A site that sets exposed hydrocarbon beside charged side chains poses a double problem: a binder must cover the greasy surface without stranding the charges away from water or a partner. On this bacterial hydrolase, the site spans a helix bearing phenylalanine, arginine and glutamate, along with neighboring strands and loops. The binder is a nanobody, numbered sequentially along its chain rather than by an antibody convention. All structures and binding effects here come from computation, not experiment.

Target: MDLNGNVIYAVDFDGTLSFGRFPGVGDPNDNLFRFLKAEQERGARLILNTCRTGDDLAVAVEYCRDHGLEFEFVNENLPELIELYGGDTRKINADFYIDDKAVNPIAGHFTVVPAGFNFKKE

Starting nanobody: QVQLQESGGGLVQAGGSLRLSCAASGSISNIIRVGWYRQAPGKQRELVAAIIGIDTLKYANSVKGRFTISRDNAANTVYLQMNSLKPEDTAVYYCNVESFDDGGDFYDYWGQGTQVTVSS

Here is the predicted structure of the unmutated complex.
């Protein structure tokens, strides 16, 4: 959470937002873009967390803009949280981590989104 | 096409309580967010309360300590318990659900709304 109680997402690029072969880009994960835009409208803070650097990173950032999504920070922690905790870390501080290589040990699934509550009608 | 239906709204005296319910007409998989929003006449819609993921809770500052969002998995229902109601809480209250289906498609569901009116 940020200082106002807004959710923070850390989002990977390759294999998560773009289904291409590094250093290029591929088909967009349109559903993930739509989810992140909806969350940003609801006050969520977005951090792009990627191993891309230099020109390859600039390509990824532009790709996201072309699909209507701007990240507030890239590979950086929120400055107000750095100040609150009196230092920075190599780990991105977020409430949720969206990455195609993430393993969720609680849900027992390899999912892109956090485990949640389901409505079922029998 | 799944629909959300709110219930439990109505007219109540200041200081009173209401409990809103939100029920889905069919199955919704992989829910990321359930939320309650409200819109008063002449104002923009605002967040009241949300559950994100399993147990991440967010409340508007104006309702903190008075309102409680909860869910009942057995009843497939989300609730908003509203205590110590004030005239400023008068609004149409909307239920929202964000989900991804098993195919990875994103859905952003909204109910039709239920009126809450708090008299002095």
């Amino acid at each position: 959470m940020d200082l106002n109680g807004n959710v923070i997402y850390a989002v990977d690029f390759d294999g998560t937002l773009s289904f291409g072969r590094f250093p290029g880009v591929g088909d967009p994960n349109d559903n993930l873009f739509r989810f992140l835009k909806a969350e940003q409208e609801r006050g969520a803070r977005l951090i792009l967390n990627t191993c891309r650097t230099g020109d390859d990173l600039a390509v990824a950032v532009e790709y996201c803009r072309d699909h209507g999504l701007e990240f507030e920070f890239v590979n950086e922690n929120l400055p107000e949280l750095i100040e609150l905790y009196g230092g920075d870390t190599r780990k991105i501080n977020a409430d949720f981590y969206i990455d195609d290589k993430a393993v969720n040990p609680i849900a027992g699934h390899f999912t892109v989104v956090p485990a949640g509550f389901n409505f079922k009608k029998e | 096409q799944v629909q959300l239906q709110e219930s439990g709204g109505g007219l109540v005296q200041a200081g009173g309580s209401l409990r809103l319910s939100c029920a889905a007409s069919g199955s919704i998989s992989n829910i990321i967010r359930v939320g309650w929003y409200r819109q008063a006449p002449g104002k923009q819609r605002e967040l009241v309360a949300a559950i994100i993921g399993i147990d991440t809770l967010k409340y508007a500052n104006s309702v903190k300590g008075r309102f409680t969002i909860s869910r009942d998995n057995a009843a497939n229902t989300v609730y908003l318990q509203m205590n110590s109601l004030k005239p400023e809480d008068t609004a149409v209250y909307y239920c929202n659900v964000e989900s991804f289906d098993d195919g990875g498609d994103f859905y952003d569901y909204w109910g039709q709304g239920t009126q809450v009116t708090v008299s002095s």

Each candidate makes swaps in the baseline, the best nanobody so far.

Problem: Is G26Y/F106W worth synthesizing for tighter binding?

Solution: No, it is predicted to bind far worse. In the baseline, F106 of CDR3 lies against target N31, R34, F35 and A38, while G26 of CDR1 makes no lasting contact. The candidate finds no reliable pose. Tryptophan may be too bulky for that spot on the helix, though replacing a flexible glycine could also distort CDR1.

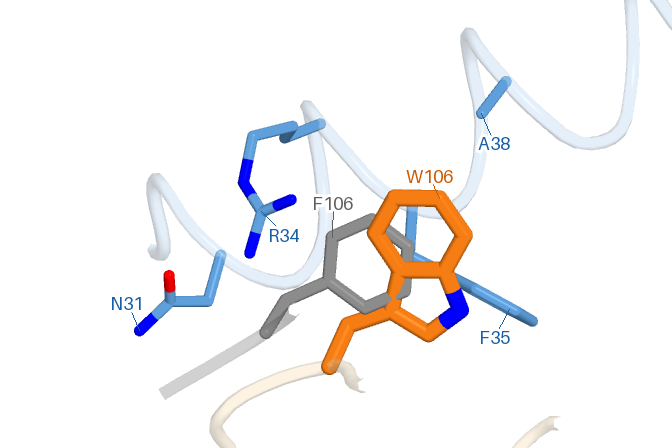
F106W beside target N31, R34, F35 and A38, with the old side chain gray, the new one orange and the target blue. The close-ups each come from a single predicted structure, whose polar contacts are dashed; the description keeps to bonds found in a majority of the models.

Problem: Is binding preserved, improved or reduced following S29R/D108S?

Solution: Greatly reduced, in the prediction. The baseline's D108, in CDR3, forms a salt bridge with target R42, whereas its S29, in CDR1, has no regular partner. Removing that acid while adding a positive charge plausibly suits an arginine-bearing helix poorly, and no convincing complex emerges.

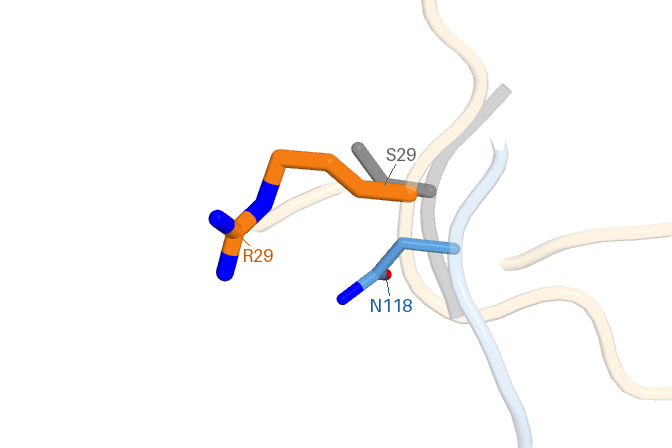
S29R, shown with target N118.

Problem: Would T56I/D105T help or hurt the interaction?

Solution: It is predicted to help. In CDR2, T56 touches only target M1, but I56 also reaches target D95 and F96. In CDR3, D105's hydrogen bond to target N31 gives way to packing by T105. Broader nonpolar contact from isoleucine is a likely benefit, although neither swap is tested alone. Both enter the baseline.

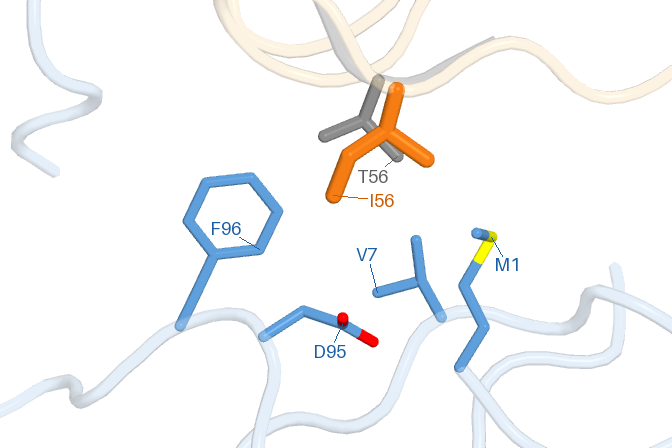
T56I with target M1, V7, D95 and F96.

Problem: What should we expect I52L/T105H to do to binding strength, if anything?

Solution: Expect it to weaken sharply. The baseline's I52, in CDR2, rests on target V7 and F96, and its T105 on target N31. The candidate cannot be placed with confidence. Leucine is as greasy as isoleucine but branches differently, so shape may matter; alternatively, histidine's ring may crowd target N31.

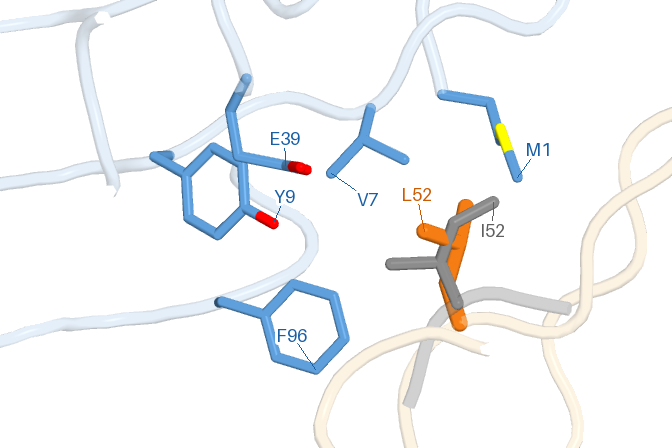
I52L among target M1, V7, Y9, E39 and F96.

Problem: If tighter binding is the goal, is F100M/D108N worth making?

Solution: No, its modelled binding is much poorer. In the baseline, F100 of CDR3 covers target N31 and F35, and binder D108 pairs with target R42. The swaps trade a flat ring for a flexible chain and a charge for a neutral amide. Either loss could explain why no dependable binding mode remains.

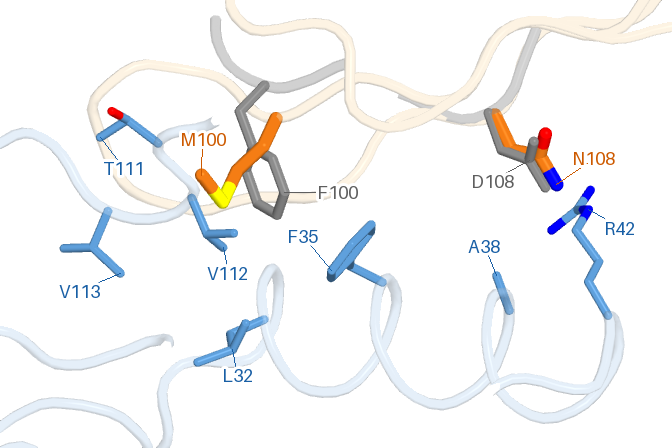
F100M/D108N laid onto the baseline pose, near target L32, F35, A38 and R42.

Problem: Does I56V/N96E preserve, improve or reduce binding?

Solution: It reduces predicted binding substantially. Binder N96, in CDR3, only grazes target R42, while E96 forms a salt bridge with it. The shorter V56 keeps target M1 and F96 but loses D95. The nanobody also shifts: its E98 now meets target F35, but its K58 loses a hydrogen bond to the backbone of target N4, and its T105 leaves target N31. The new salt bridge apparently cannot repay these losses.

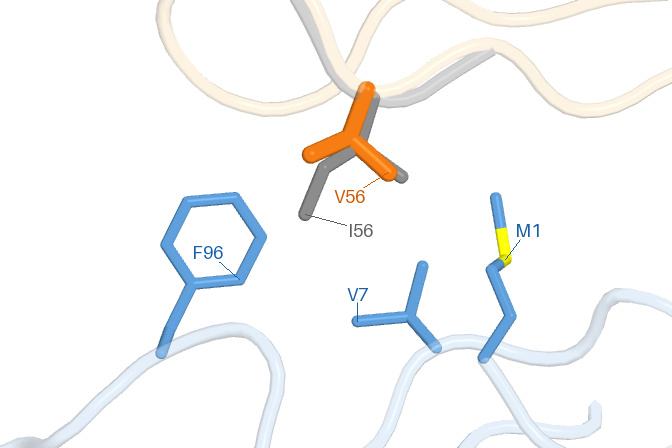
I56V with target M1, V7 and F96, the old binder laid onto the new pose.

Problem: Does K58Y/F106L help or hurt?

Solution: It is computed to hurt badly. The baseline's K58, in CDR2, hydrogen-bonds to target N6 and the backbone of target N4. Tyrosine may be unable to mimic that flexible amine, and leucine offers the helix less surface than the ring of binder F106. The candidate has no well-defined pose.

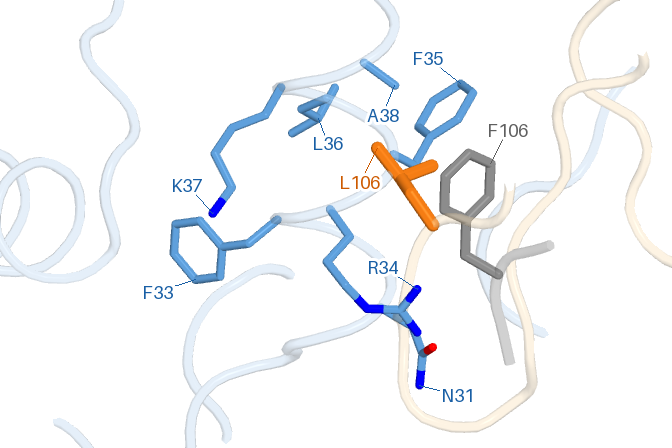
F106L overlaid on the baseline pose, with target residues including N31, R34, F35 and A38.

Problem: What effect, if any, would you expect from I32V/I54D?

Solution: Stronger predicted binding. In CDR1, I32 contacts target F35; the smaller V32 keeps that contact and adds target P114 as the pose shifts. Binder R33 also escapes a close like-charge approach to target R42. Position 54, in CDR2, makes no persistent contact before or after. Trimming position 32 may let the nanobody seat better, but an indirect contribution from D54 is possible. Both swaps join the baseline.

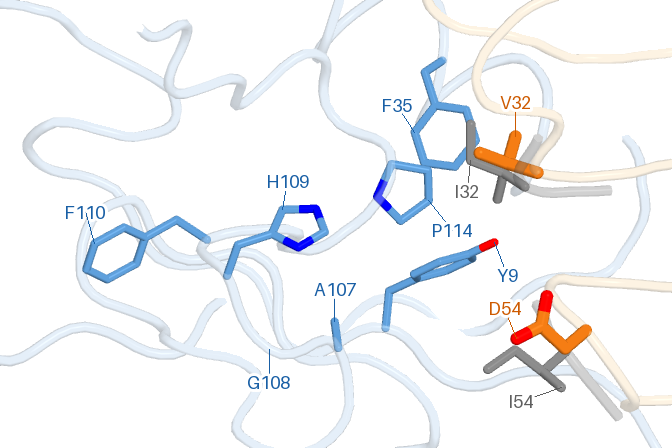
I32V/I54D with target residues including Y9, F35, F110 and P114.

Problem: Does N96R/D108E merit synthesis as a tighter binder?

Solution: No, it is expected to bind far more weakly. Target R42 is bridged to binder D108 and lightly brushed by binder N96. Arginine at 96 could repel it, while glutamate at 108 keeps the charge but may carry it too far out. No trustworthy pose is available to separate these possibilities.

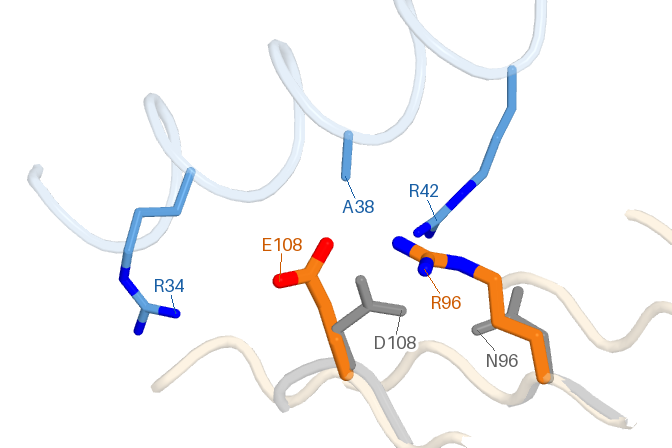
N96R/D108E placed on the baseline pose beside target R34, A38 and R42.

Problem: Following L57Q/F106D, is binding preserved, improved or reduced?

Solution: Heavily reduced, as modelled. Binder L57, in CDR2, only skims target M1, whereas binder F106 sits against the helix and hydrogen-bonds through its backbone to target N31 and R34. The candidate has no clear placement. Putting a small, strongly hydrated acid where the ring was is the likelier cause, though the swaps are not separated.

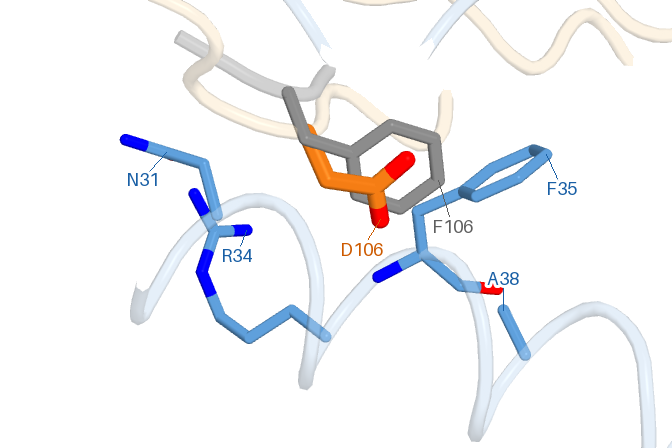
F106D set onto the baseline pose with target N31, R34, F35 and A38.

Problem: Would E98M/F100R help or hurt at this interface?

Solution: Hurt, and by a wide predicted margin. Binder E98, in CDR3, salt-bridges to target R42 despite lying near the like-charged target E39. Binder F100 now spans target N31, F35, P114 and A115. Methionine would remove the attraction along with the repulsion, and arginine would bring charge to a largely nonpolar patch, which may be why no credible complex forms.

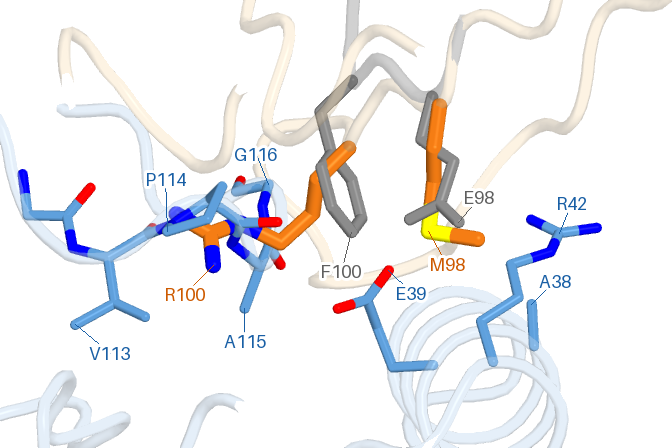
E98M/F100R superimposed on the baseline pose, near target E39, R42, P114 and A115.

Problem: How, if at all, should R33Y/F106L change binding strength?

Solution: The prediction is a steep drop. The baseline's R33, in CDR1, forms a salt bridge with target E39 and leans on target R42. Tyrosine cannot supply that charge, and the candidate's pose is unresolved. F106L appears again, but with another swap alongside it, so its own cost remains uncertain.

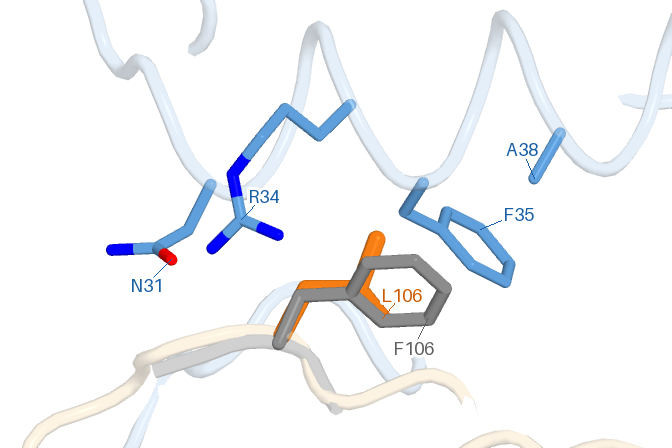
F106L mapped onto the baseline pose beside target N31, R34, F35 and A38.

Problem: Is F100V/F106Q worth synthesizing to gain affinity?

Solution: No, computed binding is much worse. Binder F100 and F106 both press against target N31 and F35. Valine has less reach and glutamine is polar, so the swaps probably dismantle an aromatic cluster around target F35. The nanobody no longer adopts a reliable orientation.

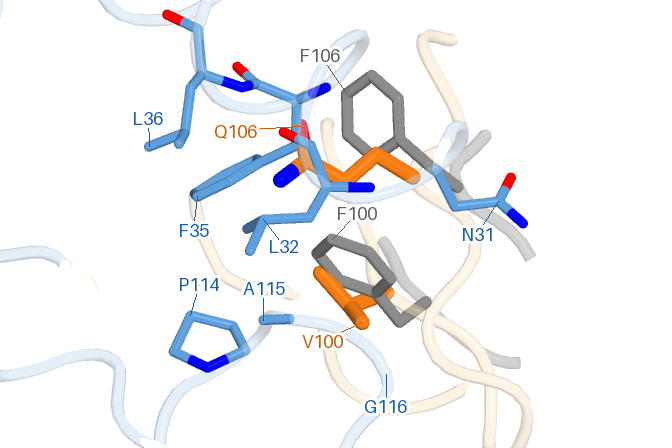
F100V/F106Q laid over the baseline pose, with target N31, F35, P114 and A115.

Problem: Is binding preserved, improved or reduced with F100L/T105V?

Solution: Predicted binding is severely reduced. Both swaps look mild, yet no convincing pose results. Leucine may not cover target F35, P114 and A115 as binder F100 does. Valine matches the shape of binder T105 but lacks its hydroxyl, which may matter beside the polar target N31.

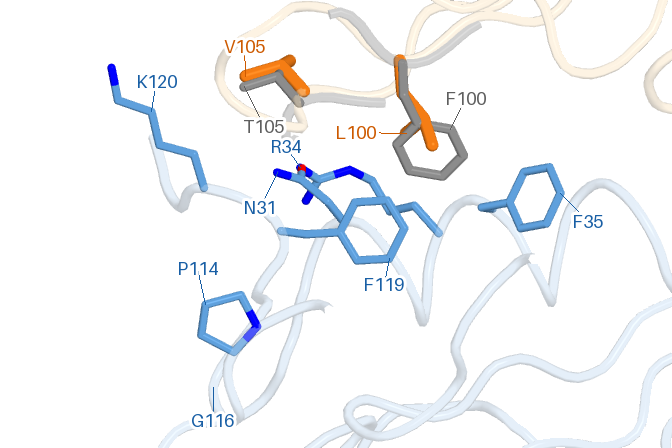
F100L/T105V with target residues including N31, R34, F35 and P114.

Problem: Would D102S/G104E help or hurt binding?

Solution: It is predicted to hurt, though less drastically than the other setbacks. In CDR3, D102 has a marginal contact with target N118 that S102 does not keep. Binder position 104 hydrogen-bonds through its backbone to target N31 as either glycine or glutamate. These contacts do little to explain the decline; lost loop flexibility is one possibility.

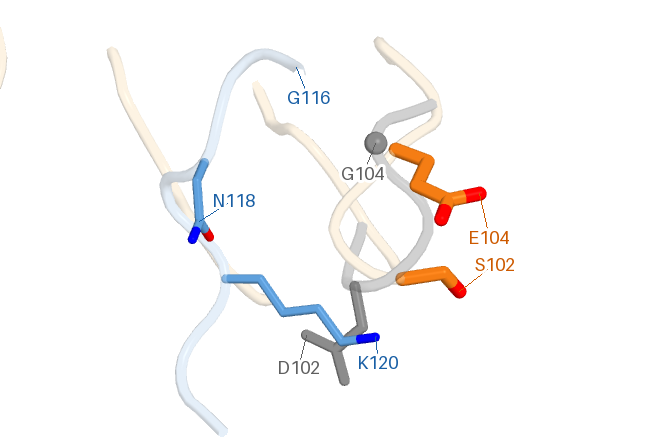
D102S/G104E with target G116, N118 and K120.

The best design overall carries I32V/I54D/T56I/D105T. It is predicted to bind far better than the starting nanobody, with a confidently modelled interface.

Final nanobody: QVQLQESGGGLVQAGGSLRLSCAASGSISNIVRVGWYRQAPGKQRELVAAIIGDDILKYANSVKGRFTISRDNAANTVYLQMNSLKPEDTAVYYCNVESFDDGGTFYDYWGQGTQVTVSS

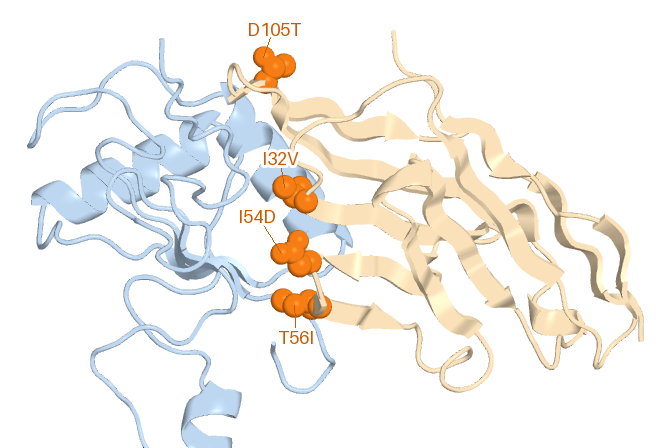
The whole final complex, with the target pale blue, the binder pale orange and the side chains of I32V/I54D/T56I/D105T as orange spheres.

For this target, the predictions favor an aromatic core bordered by matched charges. Binder F100 and F106 cover the helix around target F35, with backbone hydrogen bonds from binder positions 104 and 106. Binder R33 pairs with target E39, binder E98 and D108 pair with target R42, and the framework's Y37 and W110 rest against that same arginine. In CDR2, the favored arrangement has isoleucines at 52 and 56 against target F96, and lysine at 58 bonding to target N4 and N6. Compact side chains, valine at binder position 32 and threonine at 105, complete it.

The predictions argue against replacing either phenylalanine, neutralizing the salt bridges or adding charge at binder position 96, and even similar-looking replacements deserve caution. Because all swaps come in pairs, each preference at a single position remains an inference.